Shaping a minibinder against a Bacillus pseudomycoides deaminase domain-containing protein

The binder covers a surface where the target's helices present hydrophobic side chains beside basic ones, bordered by loops bearing acidic and nonpolar residues. The target is a deaminase domain-containing protein from Bacillus pseudomycoides, possibly just one domain of it, and the binder has 75 residues and four helices.

Target sequence: MGNEPVLEKKSAEFFDELNLKSEQKVPTEGLDKTLNNYRRLKDKADASRSLLPPKYQKEDMTGFKIGNTAYAEVNIKNHFEGELKSFSKYGNLNKNGEVTSVPGWVSSKKLEDRRYYKDVLKVNSDNQIDLEKGYLRDKDTEYKIIEGISDKLKDNYDAEGVIHLYTERDVCLSCDNVLKSFSTDYKNITLNIYDALGNIYKLRNGSIITD

Starting binder: MDERDERNFKRKFRRYVKNGDVEKAIELARDFLRDYRKENGSSFPKNFVLFFLDYYLDFPGFREELLELLKELFQ

Predicted structure:
């Protein structure tokens, strides 16, 4: 945990030194809120990662830790308000097609119960559709979280609310496709997506939106 | 430049920073941001505000070098 006054001072230094406030006449409040959400969600994802066994605390050669964690805050009126966390190696189907469960982490559904399996793609490490060398991205944390939320909502396509989803790795083409399909179905939910590379975007009614 | 170029830059930059390789991180960023500036003008890239701010906050050893680079290119 950092010292919040130190972080606020350092953030102010960054903006002042680069003269960003005068160039960004768009409300600083909007940027401050976005930064606060980003840092809060990152802290929650890091806390979730810290619960994993030591082998998953080691970094690979890209500088990312092994596997992917994602954390979601879900506030959907009259349906679900809560938090979800997912790890790419937890909650998947085993070789017999059975759901494996780790308490506190999102589990996959059986294939016949998956609402967005048709939107899952084979994608290679360059984020391209690749039927020969790609991997079917049905174990991705974003996908599992979206399936979990859709199970809570079912056919309530008019549900209203906000989802904040933070993932440690950038969203691949497959998960982007799944997120857009979810957003098209649940048109009154705003989906805010954040990753550890500083990418941020919002989806509503199947489209990327701006404030 | 396209989304793939930006993703590749961000991934490589993260790798160098986390390995403590200040010189390589800064050289990579300088090359990328010079090309960005040629295509998009001398205004600070809004799409990278949170990306660079996050590194400024989390990696004290890079603060001066990062800030000097960004001033060099966008002020």
């Amino acid at each position: 945990m950092g010292n919040e006054p130190v972080l606020e001072k350092k953030s102010a230094e960054f903006f002042d030194e680069l003269n960003l406030k005068s160039e960004q006449k768009v409300p600083t409040e909007g940027l401050d809120k976005t930064l606060n959400n980003y840092r809060r969600l990152k802290d929650k994802a890091d806390a979730s990662r810290s619960l994993l066994p030591p082998k998953y605390q080691k970094e690979d050669m890209t500088g990312f830790k092994i596997g992917n964690t994602a954390y979601a805050e879900v506030n959907i009126k009259n349906h679900f308000e809560g938090e979800l966390k997912s790890f790419s190696k937890y909650g998947n189907l085993n070789k017999n097609g059975e759901v494996t469960s780790v308490p506190g982490w999102v589990s996959s559904k059986k294939l016949e119960d998956r609402r967005y399996y048709k939107d899952v793609l084979k994608v290679n490490s360059d984020n391209q559709i690749d039927l020969e060398k790609g991997y079917l991205r049905d174990k991705d944390t974003e996908y599992k979280i979206i399936e979990g939320i859709s199970d809570k909502l079912k056919d309530n396509y008019d549900a209203e609310g906000v989802i904040h989803l933070y993932t440690e790795r950038d969203v691949c083409l497959s998960c982007d496709n799944v997120l857009k399909s979810f957003s098209t179905d649940y048109k009154n939910i705003t989906l805010n997506i954040y990753d550890a590379l500083g990418n941020i975007y919002k989806l509503r009614n199947g489209s990327i939106i701006t404030d | 430049m396209d989304e793939r170029d930006e993703r590749n830059f961000k991934r490589k930059f993260r790798r160098y920073v986390k390995n403590g390789d200040v010189e390589k991180a800064i050289e990579l960023a300088r090359d990328f941001l010079r090309d960005y500036r040629k295509e998009n003008g001398s205004s600070f890239p809004k799409n990278f505000v949170l990306f660079f701010l996050d590194y400024y906050l989390d990696f004290p050893g890079f603060r001066e070098e990062l800030l000097e680079l960004l001033k060099e290119l966008f002020q």

All structures and outcomes here come from computation, and no affinity has been measured. Each design makes its swaps in the binder of the best design so far and is compared with it.

Problem: Explain what R4Y/D58Y does to predicted binding.

Solution: It impairs predicted binding. The binder's Arg4, in helix 1, only grazes the target's Gln128, but Asp58, in helix 3, forms salt bridges with the target's Arg39 and Lys42. Tyrosine cannot supply that negative charge, a plausible cause, although the variant has no reliable placement to inspect.

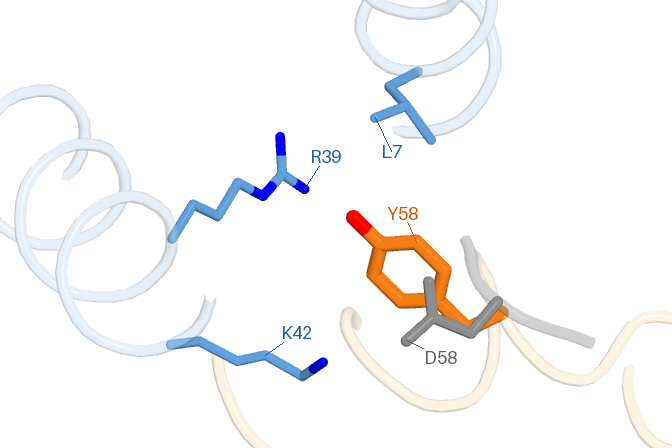
D58Y beside the target's Leu7, Arg39 and Lys42, with the old side chain gray, the new one orange and target residues blue. Here and below, any dashes link polar atoms that lie close in one sampled model; the description keeps to bonds found in a majority of the models.

Problem: Might R4L/F51K/D58S/K71S make this a weaker binder?

Solution: Yes, a much weaker one is predicted. The binder again gives up Asp58, along with the helix 4 salt bridge from Lys71 to the target's Glu17. Lysine also puts a charge where Phe51 lies against the target's Leu197. The new arrangement is uncertain, and any of these could contribute.

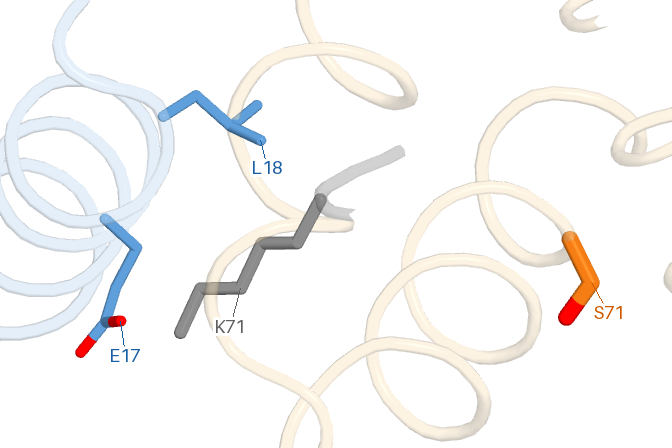
K71S near the target's Glu17 and Leu18, with the variant laid onto the earlier pose.

Problem: Verdict on R14Y/L50I?

Solution: Strongly beneficial in the prediction. In helix 1, Tyr14 keeps arginine's contacts with the target's Phe64 and Leu197 and adds Gly63. In helix 3, Ile50 keeps leucine's contacts with the target's Thr34, Leu35 and Ile200 and adds Leu31 and Tyr38. An aromatic ring and a differently branched side chain probably fit these largely nonpolar patches better, though their shares cannot be separated. Both swaps carry forward.

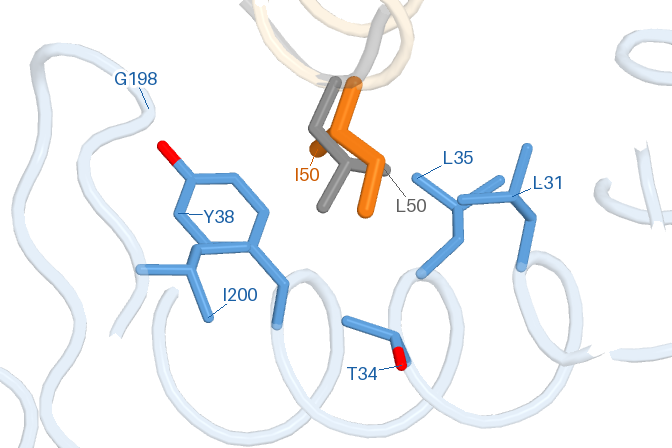
L50I among the target's Leu31, Thr34, Leu35, Tyr38 and Ile200.

Problem: Explain what R15S/F51Y/R63K/K71I does to predicted binding.

Solution: It greatly impairs predicted binding. Serine is probably too short to reach the target's Met61 and Thr62 as Arg15 does, and Ile71 cannot pair with the target's Glu17. Tyr51 adds a hydroxyl near the target's Leu197, while Lys63 remains positive like the nearby target Lys10. No dependable structure emerges to distinguish these effects.

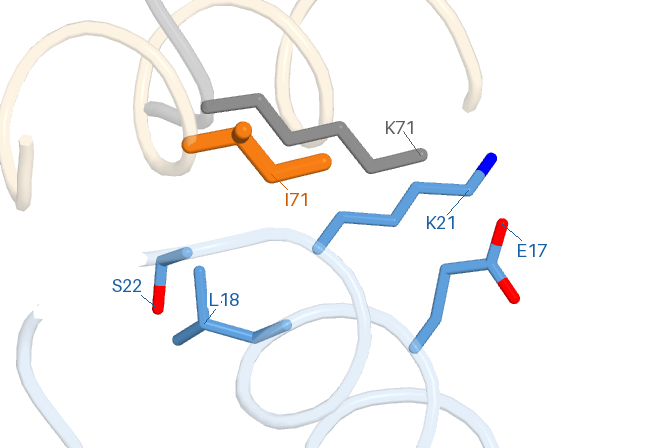
K71I beside the target's Glu17, Leu18, Lys21 and Ser22.

Problem: Could you tell me whether R7K/F44H/F51L/L53F weakens the binder?

Solution: Yes, binding is predicted to weaken. Lys7 preserves the salt bridge to the target's Asp170, and Leu51 still meets the target's Leu197. However, His44 in the binder's loop loses phenylalanine's hold on the target's Leu18 and Val26. The bulkier Phe53 trades the target's Phe15 for Leu7 and Lys10. These last two swaps look the likelier causes.

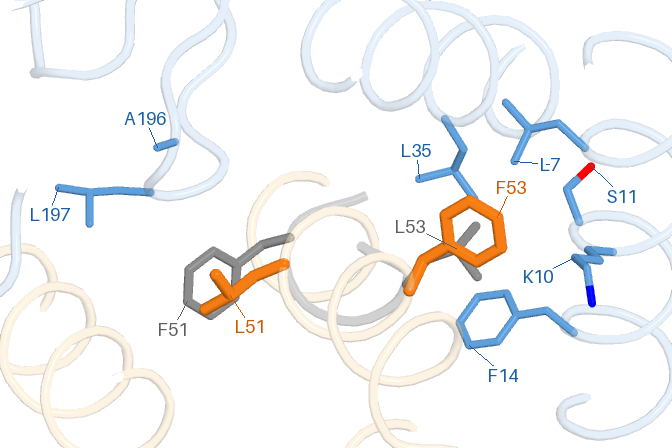
L53F and F51L with the target's Leu7, Lys10, Phe14, Leu35 and Leu197.

Problem: Verdict on K18D/D58N?

Solution: Severely detrimental, by prediction. The binder's Lys18, in helix 1, pairs with the target's Glu59, which aspartate would be expected to repel. Asparagine resembles Asp58 in size but has no charge for the target's Arg39 and Lys42. Lost charge pairing is a reasonable explanation, though the variant cannot be placed with confidence.

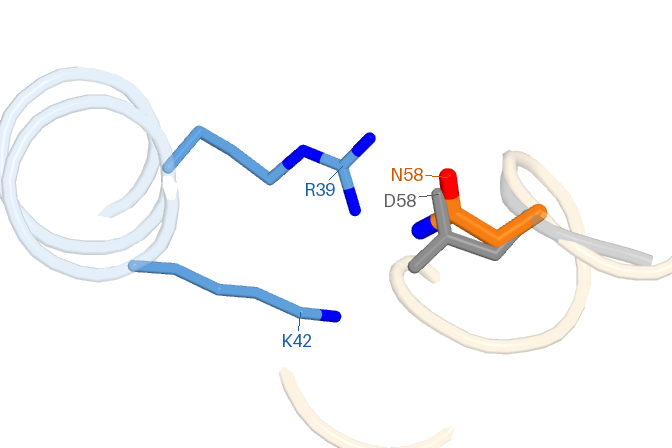
D58N facing the target's Arg39 and Lys42, overlaid on the earlier pose.

Problem: Explain what L53K/D58N does to predicted binding.

Solution: It sharply impairs predicted binding. Leu53 sits among the target's Ser11, Phe14, Phe15 and Leu35. Lysine keeps only Phe15 and pairs with the target's Asp32 as the binder shifts. Asn58 offers a hydrogen bond to the target's Arg39 in place of two salt bridges. The new ion pair apparently cannot repay the lost packing and charge pairing.

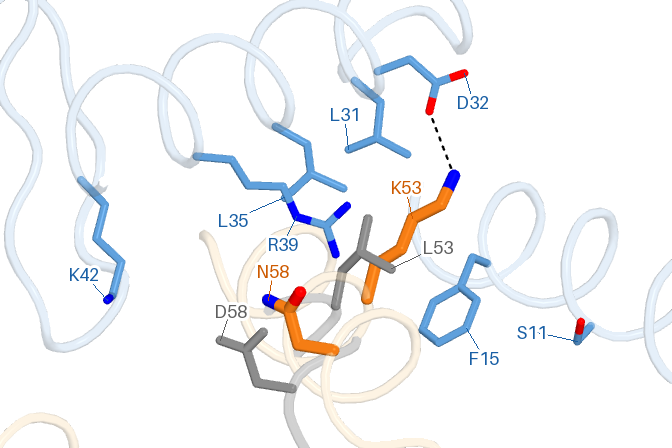
L53K and D58N with the target's Phe15, Asp32, Leu35, Arg39 and Lys42.

Problem: I wonder whether N47S/F51L makes this a weaker binder.

Solution: Not weaker; it is predicted to be stronger. In helix 3, Asn47 has no lasting target contact, while serine just brushes the target's Gly198. Leu51 keeps the target's Leu197 and adds Gly198. The binder's Lys46 also gains contacts with the target's Glu29 backbone and Leu31, although a few contacts elsewhere disappear. Smaller side chains may let the helix settle more comfortably against these loops. Both swaps are kept.

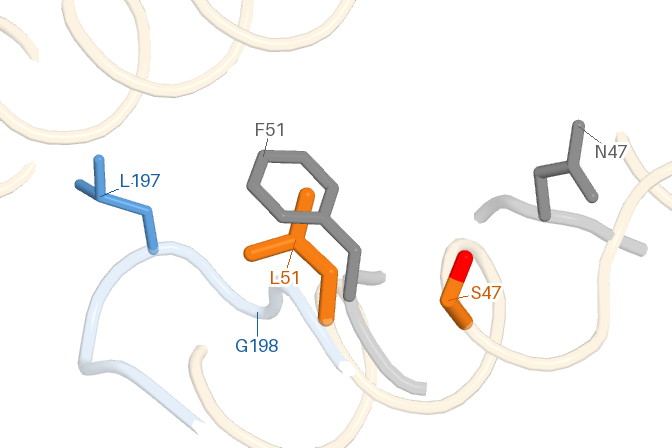
F51L and N47S beside the target's Leu197 and Gly198.

Problem: Verdict on K10Y/R15I/F44Y/F74L?

Solution: Highly detrimental in the model. The binder's Lys10 lies against the target's Leu197 and hydrogen-bonds to Asn199, Arg15 meets the target's Thr62, and Phe44 makes only glancing contact. Phe74, in helix 4, spans the target's Leu18, Val26 and Thr28, which leucine may cover less well. Without a trustworthy structure, the cause stays open.

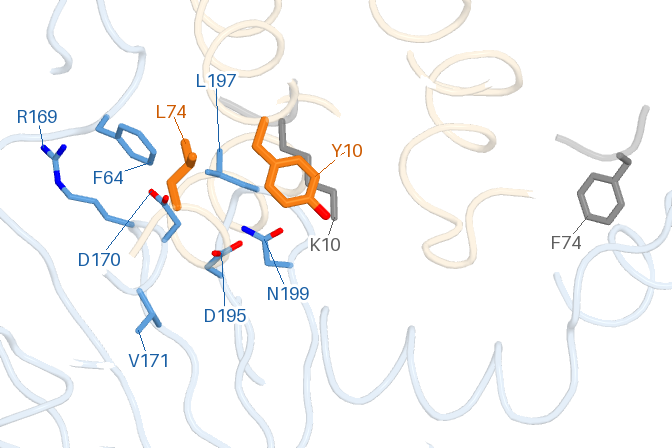
F74L and K10Y overlaid on the earlier pose, with the target's Phe64, Asp170, Leu197 and Asn199.

Problem: Explain what F44M/R63F does to predicted binding.

Solution: It greatly impairs predicted binding. The binder's Phe44 only skims the target's Val26 and Pro27, and Arg63 has no consistent partner on the target. The variant finds no convincing placement, and the old contacts do not explain why.

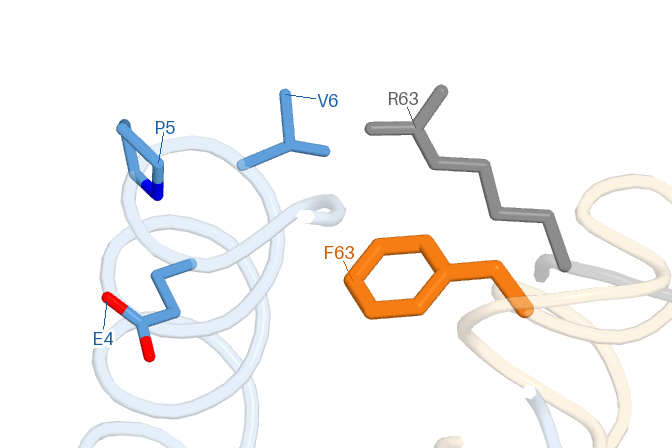
R63F near the target's Glu4, Pro5 and Val6.

Problem: Would F44R/Y56W/L57F/F74V make this a weaker binder?

Solution: Yes, far weaker by prediction. Valine is much smaller than the Phe74 ring that covers the target's Leu18, Val26 and Thr28. Position 44 gains a charge, and helix 3 gains bulk at Tyr56, which has no regular target contact, and at Leu57, which rests on the target's Arg39. Lost packing or crowding could be responsible, but the geometry is unresolved.

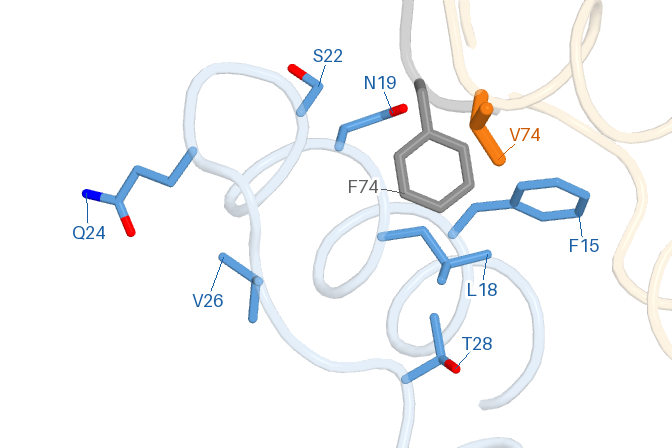
F74V with the target's Phe15, Leu18, Val26 and Thr28.

Problem: Verdict on V49E/I50Y?

Solution: Very detrimental, as computed. Glu49 keeps valine's contact with the target's Phe15 but loses Leu31. Tyr50 loses the target's Leu31 and Tyr38 and hydrogen-bonds to Asp32. The binder moves, and its Lys46 lets go of the target's Pro27, Glu29 and Leu31. A charge and a large polar ring seem ill suited to this hydrophobic patch.

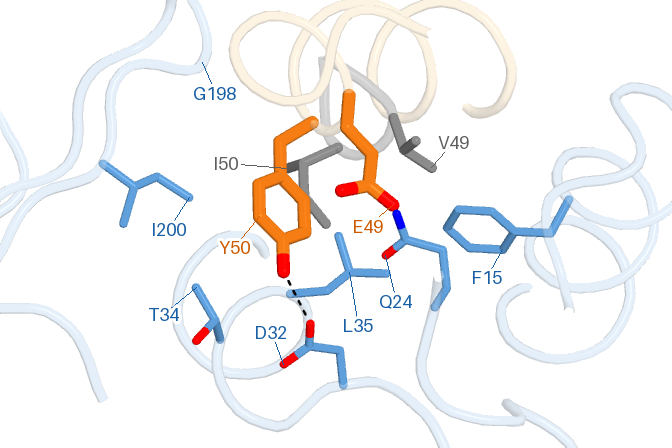
I50Y and V49E with the target's Phe15, Asp32, Thr34, Leu35 and Ile200.

Problem: Explain what R7H/Y14L/K18L/F74L does to predicted binding.

Solution: It severely impairs predicted binding. His7 and Leu18 give up the positive charges that pair with the target's Asp170 and Glu59. Leucines also replace the binder's Tyr14, against the target's Phe64 and Leu197, and Phe74, against the target's Leu18 and Val26. The variant's position is uncertain, and the loss may be cumulative.

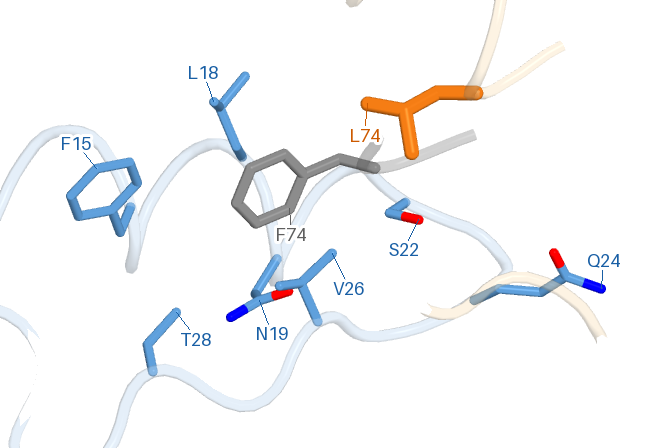
F74L near the target's Phe15, Leu18, Val26 and Thr28, laid onto the earlier pose.

Problem: Might you tell me if S43V/K46Q/V49A/Q75N weakens the binder?

Solution: No, stronger binding is predicted. Ser43 only grazes the target's Lys25, whereas valine rests on Pro27. Gln46 retains lysine's contacts with the target's Glu29 backbone and Leu31, and adds a hydrogen bond to the Pro27 backbone. Ala49 keeps the target's Phe15 but loses Leu31, and the terminal Asn75 gives up faint contacts. A better grip on the target loop around Pro27 may explain the gain, though no swap is isolated. All four carry forward.

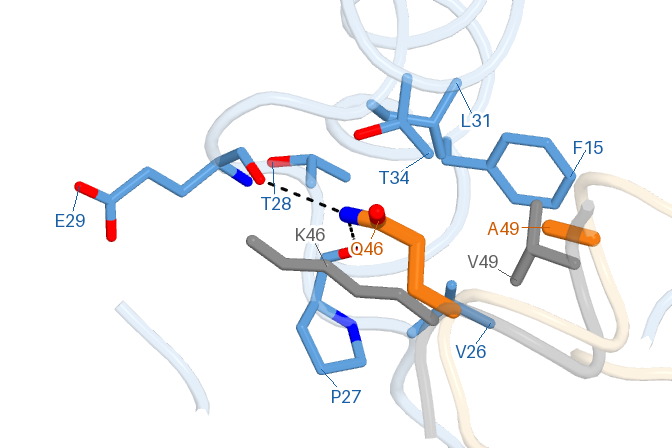
K46Q and V49A with the target's Phe15, Pro27, Glu29 and Leu31.

Problem: Verdict on N19K/D54S?

Solution: Strongly detrimental in the prediction. At the binder's position 19, either side chain just brushes the target's Met61. Asp54, in helix 3, lies against the target's Tyr38 and forms salt bridges with Arg39 and Lys42. Serine meets only the target's Leu35, and the binder slips into a different position. Losing the acid is the likelier cause.

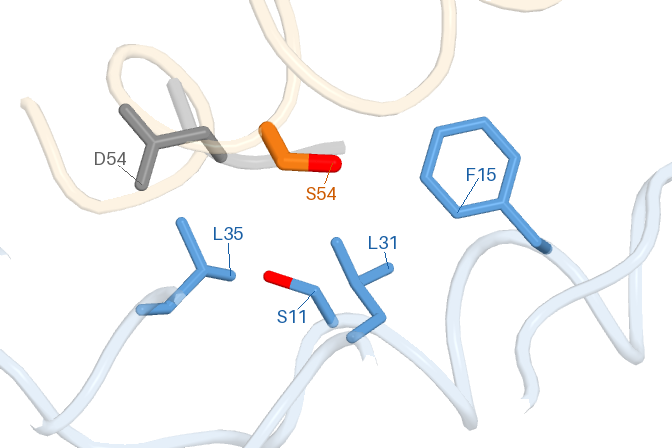
D54S with the target's Ser11, Phe15, Leu31 and Leu35, with the old binder laid onto the new pose.

Problem: Explain what Q46K/I50G does to predicted binding.

Solution: It greatly impairs predicted binding, leaving no reliable structure. Glycine removes the side chain that meets the target's Thr34, Tyr38 and Ile200, and tends to destabilize helices. Lysine may forfeit Gln46's hydrogen bond to the target's Pro27 backbone, but earlier best designs carry Lys46, so suspicion falls mainly on Gly50.

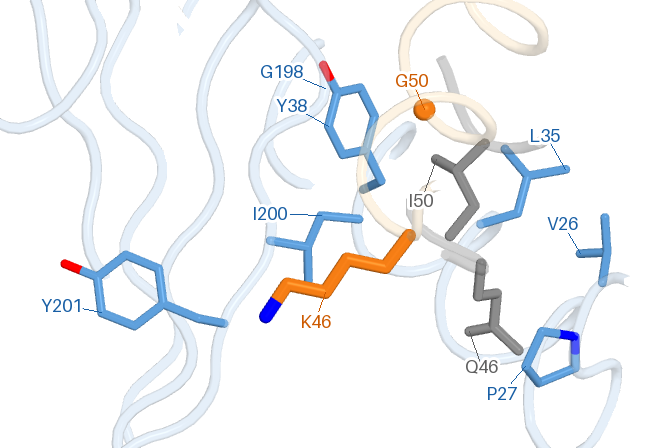
Q46K and I50G overlaid on the earlier pose, with the target's Pro27, Leu35, Tyr38 and Ile200.

Problem: I was wondering whether E6V/N19K makes this a weaker binder.

Solution: Not weaker, just about equivalent by prediction. Neither glutamate nor valine at position 6 of helix 1 holds a target contact, and Lys19, like asparagine, only skims the target's Met61. This tolerance supports D54S as the cause of the N19K/D54S loss. The best design so far stays unchanged.

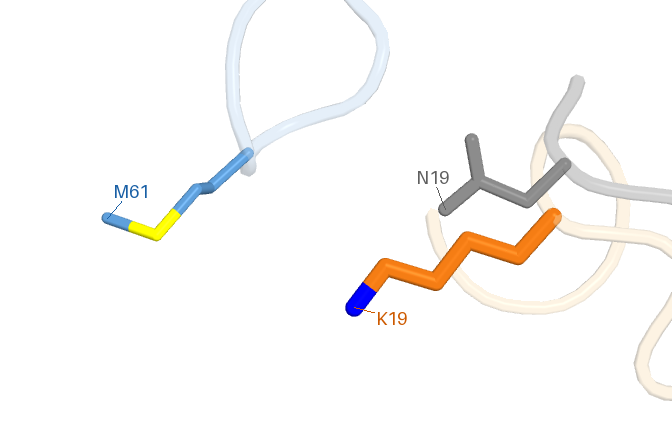
N19K beside the target's Met61.

Problem: Verdict on R15E/F44L/L70I/F74M?

Solution: Detrimental, according to the model. Phe74 now reaches the target's Phe15, Leu18, Gln24, Lys25 and Val26, of which methionine keeps only Gln24. Leu44 meets the target's Val26 but loses Gln24 and a backbone hydrogen bond with Lys25. Ile70 trades the target's Phe15 for Leu18, and Glu15 loses the target's Met61. Thinner packing where the two rings sat probably contributes.

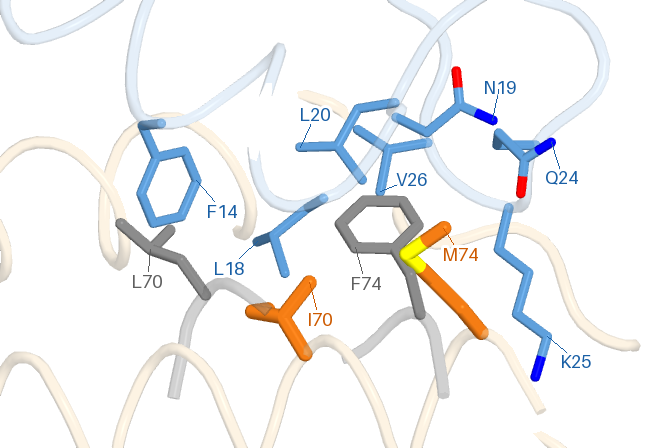
F74M and L70I with the target's Phe14, Leu18, Gln24, Lys25 and Val26.

The best design overall combines R14Y/L50I, N47S/F51L and S43V/K46Q/V49A/Q75N. It is predicted to bind far better than the start, with a confidently modelled interface.

Final binder: MDERDERNFKRKFYRYVKNGDVEKAIELARDFLRDYRKENGSVFPQSFAILFLDYYLDFPGFREELLELLKELFN

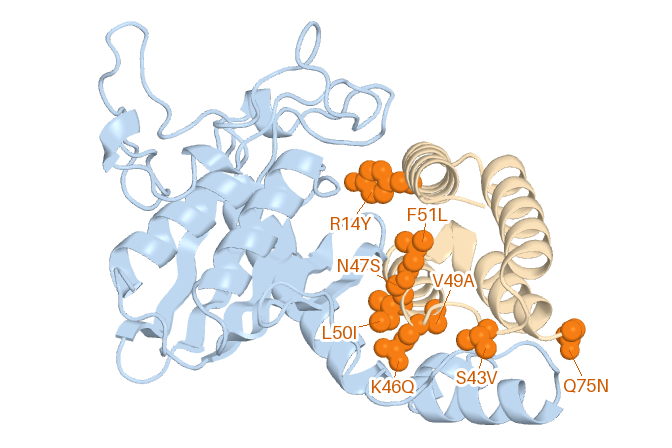
The final complex, target pale blue and binder pale orange, with side chains that differ from the start as orange spheres.

The predictions favor a hydrophobic center on helix 3: Ile50 against the target's Thr34, Tyr38 and Ile200, Leu53 against Phe15 and Leu35, and compact nonpolar residues at binder positions 49 and 51. They favor aromatic rings at binder position 14, against the target's Phe64 and Leu197, and at positions 44 and 74, by the target loop around Gln24. The binder's Val43 and Gln46 extend that grip to the target's Pro27 and Glu29.

Around this center, the predictions favor matched charges: the binder's Asp54 and Asp58 face the target's Arg39 and Lys42, the binder's Arg7 and Arg11 face Asp170, and its Lys18 faces Glu59. Positions 6 and 19 appear tolerant. The models discourage removing those acids or rings, putting charges in the hydrophobic center, and using glycine or tyrosine at position 50. Because swaps always come in groups, each preference for a single position remains an inference.